A minibinder for a Microvirga phasin domain-containing protein

The starting design is a 67-residue helical minibinder that lays its first and third helices against the helices of a phasin domain-containing protein from Microvirga. Nothing here has been assayed: all structures and effects on binding are computed.

Target sequence: MIQSFTQIQKFGQDNLDAAMKALGAFSSNSQAIAAETADFARKALENTSSTVEKLLGAHTLDKAVEIQTAYVKGAYDSLVSQSAKMGSLYSALATETMKPYEGLLSKTAA

Starting binder: SSAEEVAKRLLLETFRDFRAIVRSVFPDDEELIEGFDRVIEAVESGDPSAFEEWERLARKILRRLRS

Along binder helix 1, Ala3, Ala7 and Leu10 meet the target between Thr37 and Thr48, while Glu4 and Thr14 hydrogen-bond to target Ser83 and Gln68, respectively. Binder Leu11, Phe15, Phe51 and Trp54 gather around target Val72. Farther along, binder Phe18, Ile61, Leu62 and Leu65 cover the target from Leu61 to Val65. Each variant is made from the best design so far, called the reference, and compared with it. All substitutions are in the binder.

1. Leu11Tyr with Leu65Phe is predicted to weaken binding. In the reference, Leu11 rests on target Tyr71 and Val72, and Leu65 on target Leu61 and Asp62. An aromatic ring may be too bulky at either site, but the variant cannot be placed reliably on the target, so the cause stays open.

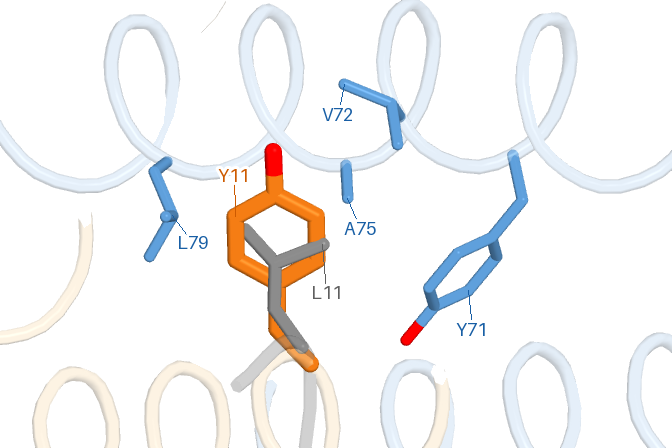
Leu11Tyr, with the old side chain in gray, the new one in orange, and target Tyr71, Val72, Ala75 and Leu79 in blue. Throughout, dashed lines are the polar contacts of just the one model drawn; the description keeps to bonds found in a majority of the models.

2. Ser1Leu with Ala3Met is strongly disfavored by the calculation. Binder Ser1 only grazes target Thr37, whereas Ala3 fits against target Thr37 and Ala41. Methionine could crowd this close approach between helices, though there is no dependable model of the complex to check.

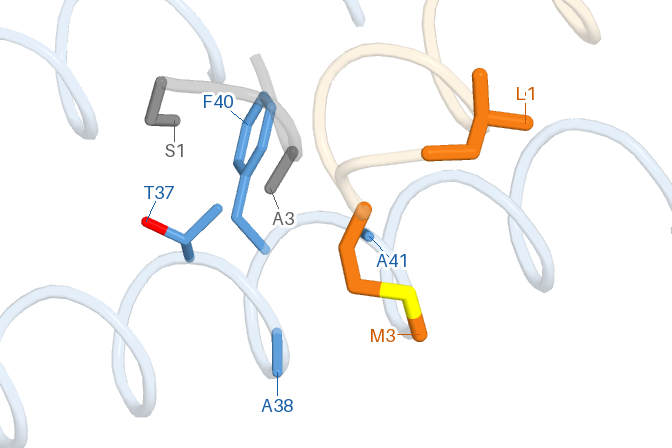
Ala3Met and Ser1Leu beside target Thr37, Ala38, Phe40 and Ala41.

3. For Glu4Ser with Thr14Leu, the prediction is weaker binding. Serine may be too short to keep the glutamate's hydrogen bonds to target Ser83, and a leucine side chain cannot replace the threonine's bond to target Gln68. The variant's placement is uncertain, and the two effects are not separated.

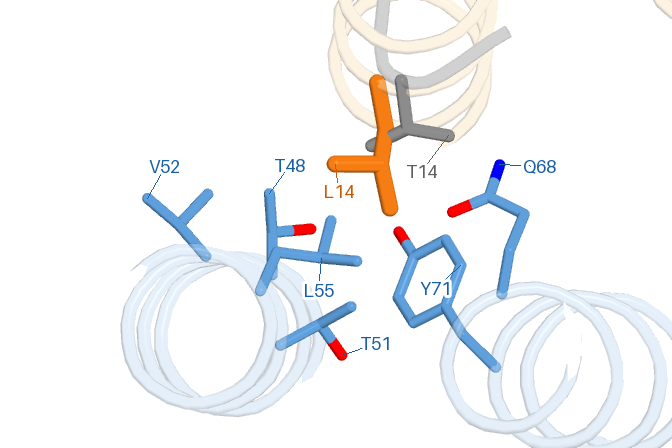
Thr14Leu among target Thr48, Thr51, Val52, Leu55, Gln68 and Tyr71.

4. Phe18Ile with Leu65Val is favored and becomes the reference. Binder position 18 trades target Leu61, Ala64 and Val65 for target Leu55 and Gln68. The new valine keeps target Leu61 but leaves Asp62, and binder Val22 now reaches that leucine too. Smaller hydrophobic side chains may let this end settle differently, although neither substitution can be credited alone.

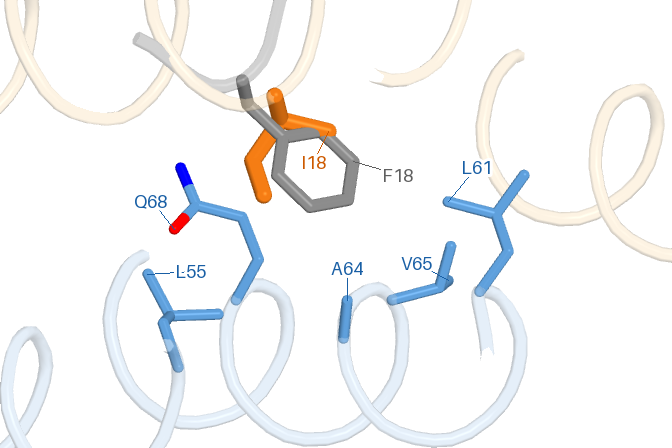
Phe18Ile with target Leu55, Leu61, Ala64, Val65 and Gln68.

5. Ile18Phe with Ala58Met is predicted to weaken binding greatly. The phenylalanine regains its earlier partners, and the methionine presses on target Val65, which alanine hardly reached. Elsewhere, binder Ala3 loses target Ala41, Val22 loses target Leu61, and Asp47 loses its backbone hydrogen bond to target Tyr76. Such scattered losses suggest that the combined bulk disturbs how the binder sits.

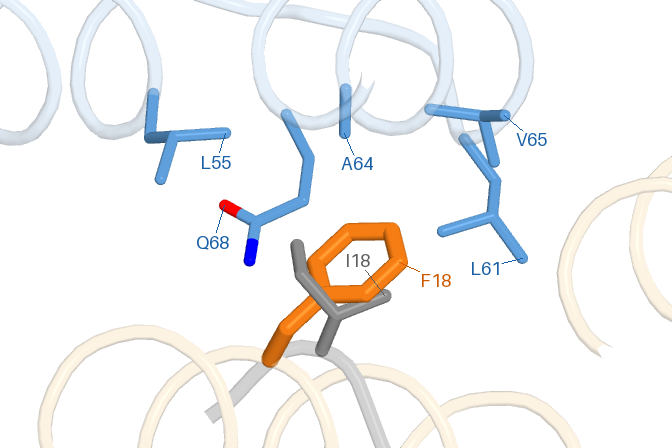
Ile18Phe near target Leu55, Leu61, Ala64, Val65 and Gln68.

6. Thr14Leu, now on its own, is strongly disfavored. No reliable bound arrangement emerges. Binder Thr14 lies against target Tyr71 while hydrogen-bonding to Gln68, so the site appears to suit a small polar side chain. Leucine both removes the hydroxyl and adds volume.

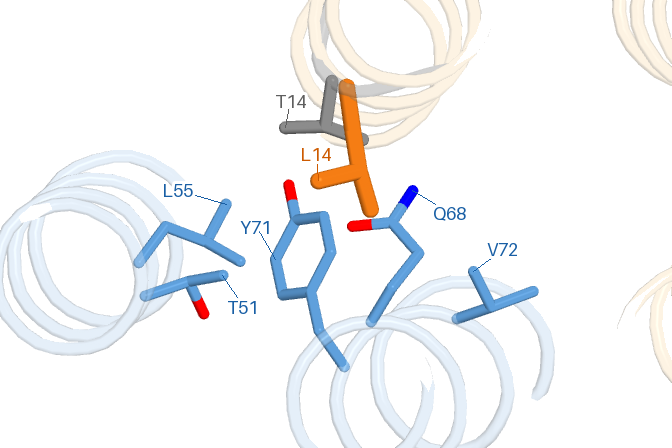
Thr14Leu, overlaid on the reference pose, with target Thr51, Leu55, Gln68, Tyr71 and Val72.

7. With Leu62Tyr, predicted binding is much weaker. The binder's leucine sits against target Asp62 and Val65, where a longer, rigid ring may not fit. That is an inference from the reference, because the variant's own contacts are uncertain.

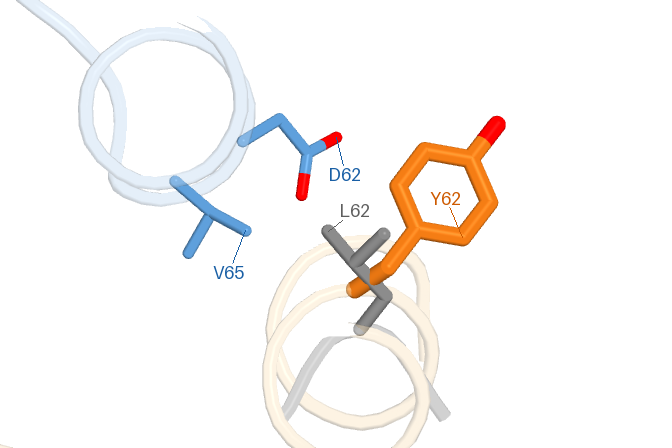
Leu62Tyr, overlaid on the reference pose, beside target Asp62 and Val65.

8. Gly46Glu with Phe51Gln is heavily disfavored by the calculation, which finds no trustworthy placement. Binder Gly46 only skims target Tyr76, but Phe51 covers target Thr69, Val72 and Lys73. Replacing that ring with a polar amide is a plausible cost, though losing glycine's flexibility in the loop could also contribute.

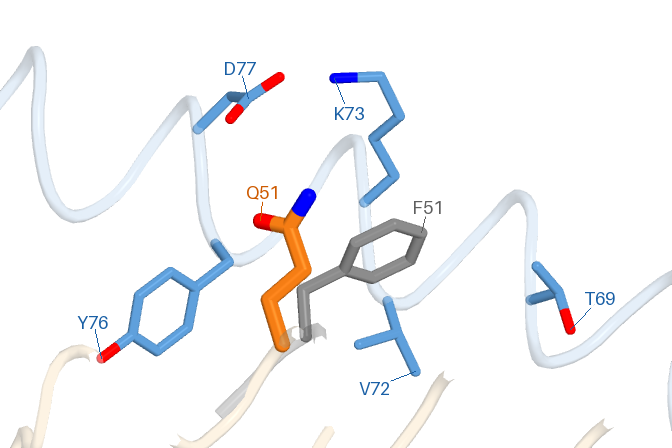
Phe51Gln, overlaid on the reference pose, with target Thr69, Val72, Lys73, Tyr76 and Asp77.

9. Ile18Phe with Val25Arg is predicted to strengthen binding, and both are carried forward. The ring spans target Leu61, Ala64, Val65 and Gln68. Arginine makes less contact with target Leu61 than valine did, and binder Phe26 replaces Val22 against that residue. The contrast with variant 5 suggests that the trouble there was Ala58Met or its pairing with phenylalanine, but it does not show which substitution helps here.

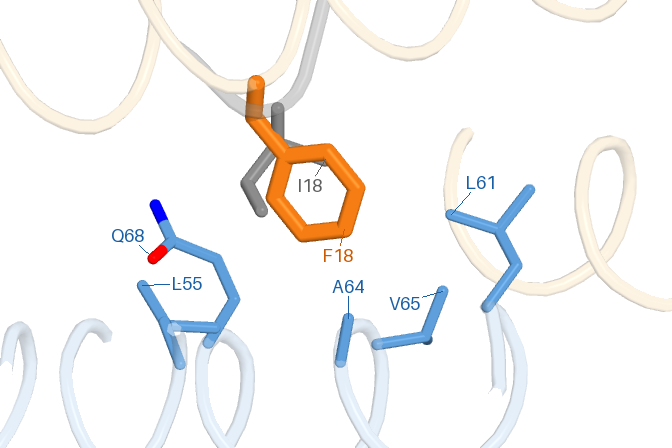
Ile18Phe among target Leu55, Leu61, Ala64, Val65 and Gln68.

10. Asp47Leu leaves predicted binding about the same, so the reference stands. The backbone hydrogen bond from this loop position to target Tyr76 gives way to a glancing contact, suggesting that the bond is dispensable.

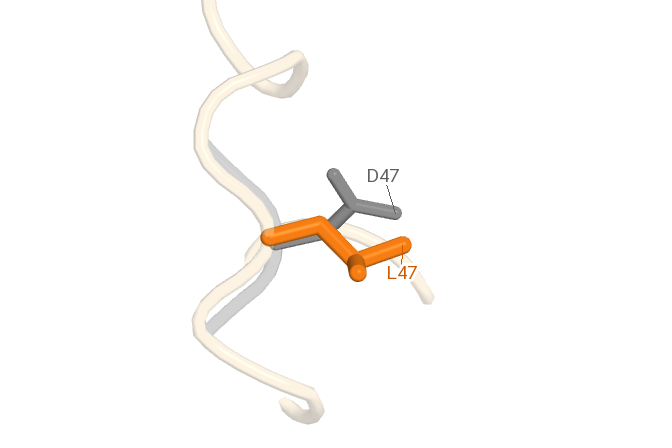
Asp47Leu, with no target residue close enough to be drawn.

11. Leu11Trp with Asp47Leu is disfavored. Tryptophan keeps target Tyr71 and Ala75 but loses Val72 and Tyr76, and binder position 47 has no steady partner. Binder Ala3 and Glu4 also give up some contacts. Since Asp47Leu alone is neutral, the bulky tryptophan is the likelier cause.

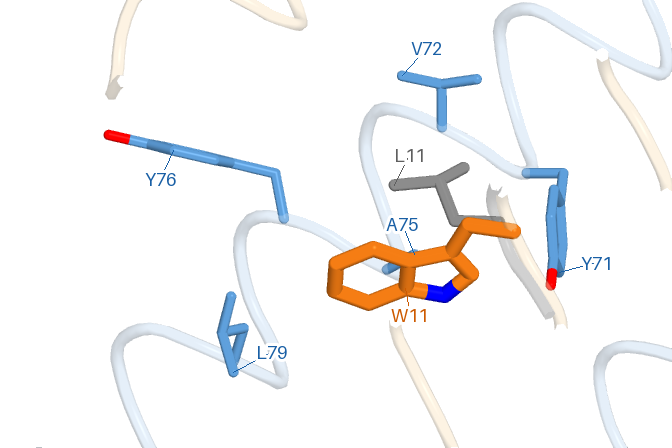
Leu11Trp beside target Tyr71, Val72, Ala75, Tyr76 and Leu79.

12. Arg66Tyr makes little difference to the calculation and is not kept. Tyrosine lies against target Asp62 and hydrogen-bonds to it, where arginine made only marginal contact. The contacts do not explain why this brings no gain.

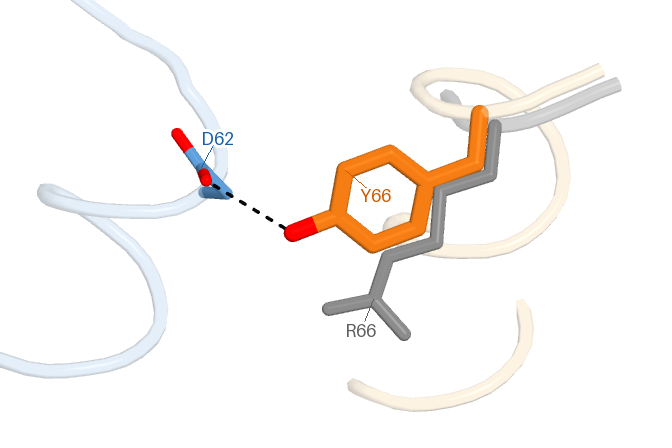
Arg66Tyr next to target Asp62.

13. Glu4Lys with Phe18Arg is predicted to weaken binding sharply. Lysine loses the hydrogen bonds to target Ser83, arginine gives up the ring's packing around target Leu61 and Val65, and the binder shifts. Reversing the charge at a hydrogen-bonding site and putting a charge on a hydrophobic patch could each be costly.

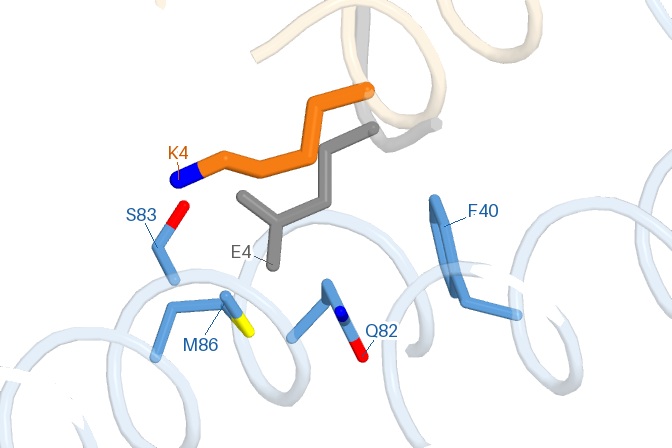
Glu4Lys, with the old binder overlaid on the new pose, near target Phe40, Gln82, Ser83 and Met86.

14. Phe15Leu is favored by the calculation and joins the reference. Phenylalanine rested on target Val72, whereas leucine only brushes Val72 and Gln68, and binder Val43 gains contact with target Tyr76. The substitution is isolated, so the gain is its own. It may act indirectly, by giving neighboring side chains room to settle.

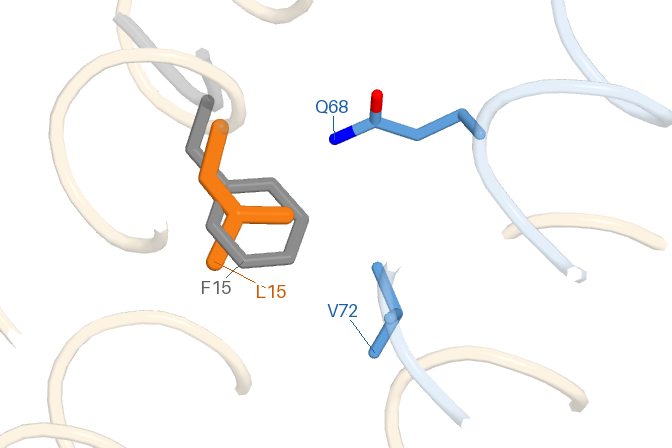
Phe15Leu beside target Gln68 and Val72.

15. Leu11Met with Ile21Phe has no clear effect on predicted binding, and neither is retained. Methionine keeps target Tyr71 and Ala75 while exchanging Val72 for Tyr76, and binder Phe21 makes fuller contact with target Leu61. Position 11 seems to tolerate a flexible hydrophobic chain, unless the two effects cancel.

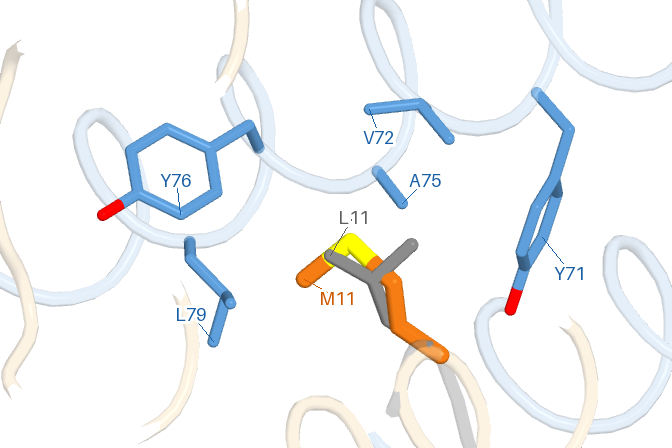
Leu11Met among target Tyr71, Val72, Ala75, Tyr76 and Leu79.

16. Asp47Glu is essentially neutral in the calculation, leaving the reference unchanged. The hydrogen bond to target Tyr76 persists, as is reasonable for a backbone interaction when the side chain merely lengthens.

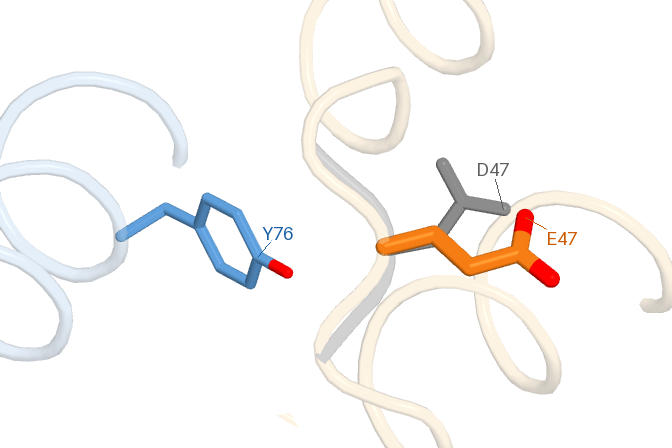
Asp47Glu near target Tyr76.

17. Leu10Ala with Trp54Tyr is predicted to weaken binding. Alanine keeps target Thr48 but no longer reaches Ala44 or Leu45. Tyrosine preserves the tryptophan's contacts with target Gln68, Thr69 and Val72 and adds a hydrogen bond to the Thr69 backbone, while binder Phe51 loses that residue. Lost packing may outweigh the added hydrogen bonding, but neither substitution is tested alone.

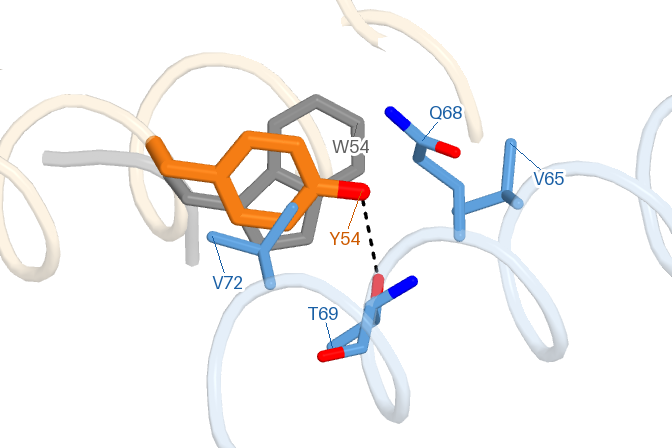
Trp54Tyr with target Val65, Gln68, Thr69 and Val72.

18. After Gly46Tyr, predicted binding is about level, and the reference stays. The backbone hydrogen bond to target Tyr76 remains, and both the new ring and binder Lys8 reach target Leu79. Binder Ala3 loses target Thr37 and Ala41, which may offset those additions.

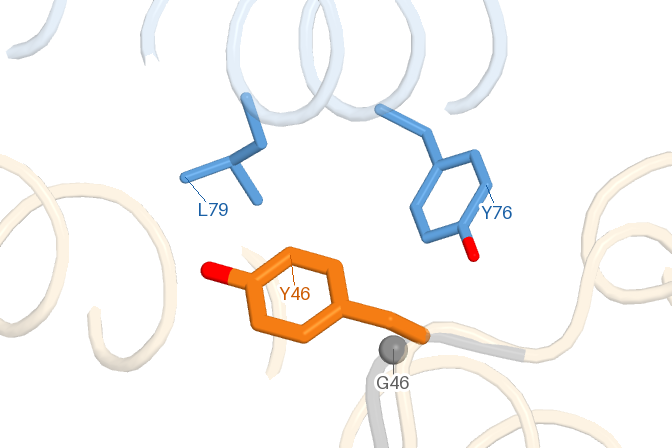
Gly46Tyr beside target Tyr76 and Leu79.

The best design overall is variant 14, which the calculation strongly favors over the start. It carries Phe15Leu, Val25Arg and Leu65Val, with position 18 back at phenylalanine, and its interface is predicted with confidence.

Final binder: SSAEEVAKRLLLETLRDFRAIVRSRFPDDEELIEGFDRVIEAVESGDPSAFEEWERLARKILRRVRS

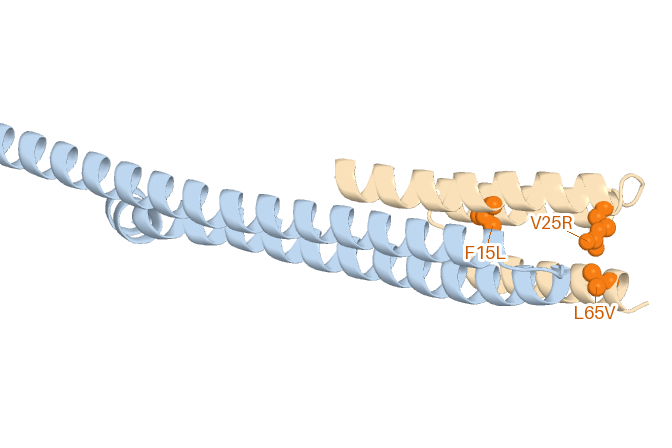
The final complex, with the target in pale blue, the binder in pale orange, and the side chains changed by Phe15Leu, Val25Arg and Leu65Val as orange spheres.

Against this target, the predictions favor a closely fitted hydrophobic face with polar anchors. On binder helix 1, that means a small residue at position 3, leucine at 10 against target Ala44 and Leu45, leucine or perhaps methionine at 11 against target Tyr71 and Ala75, and phenylalanine or isoleucine at 18. Binder Glu4 and Thr14 supply the hydrogen bonds to target Ser83 and Gln68, with the clearer evidence for threonine. On helix 3, the favored designs keep aromatic Phe51 and Trp54 over target Thr69 and Val72, and aliphatic residues at 61, 62 and 65 over target Leu61 and Val65. Leucine is preferred to phenylalanine at binder position 15, while positions 46, 47 and 66 accept the single substitutions tried without gain.

The predictions argue most directly against leucine at binder position 14 and tyrosine at 62. Paired substitutions also caution against large rings at 11, added bulk at 3 or 58, positive charge at 4 or 18, and reduced hydrophobic surface at 10 or 51. Extra contacts alone do not reliably improve predicted binding, so favor side chains sized to let the rest of the interface stay seated.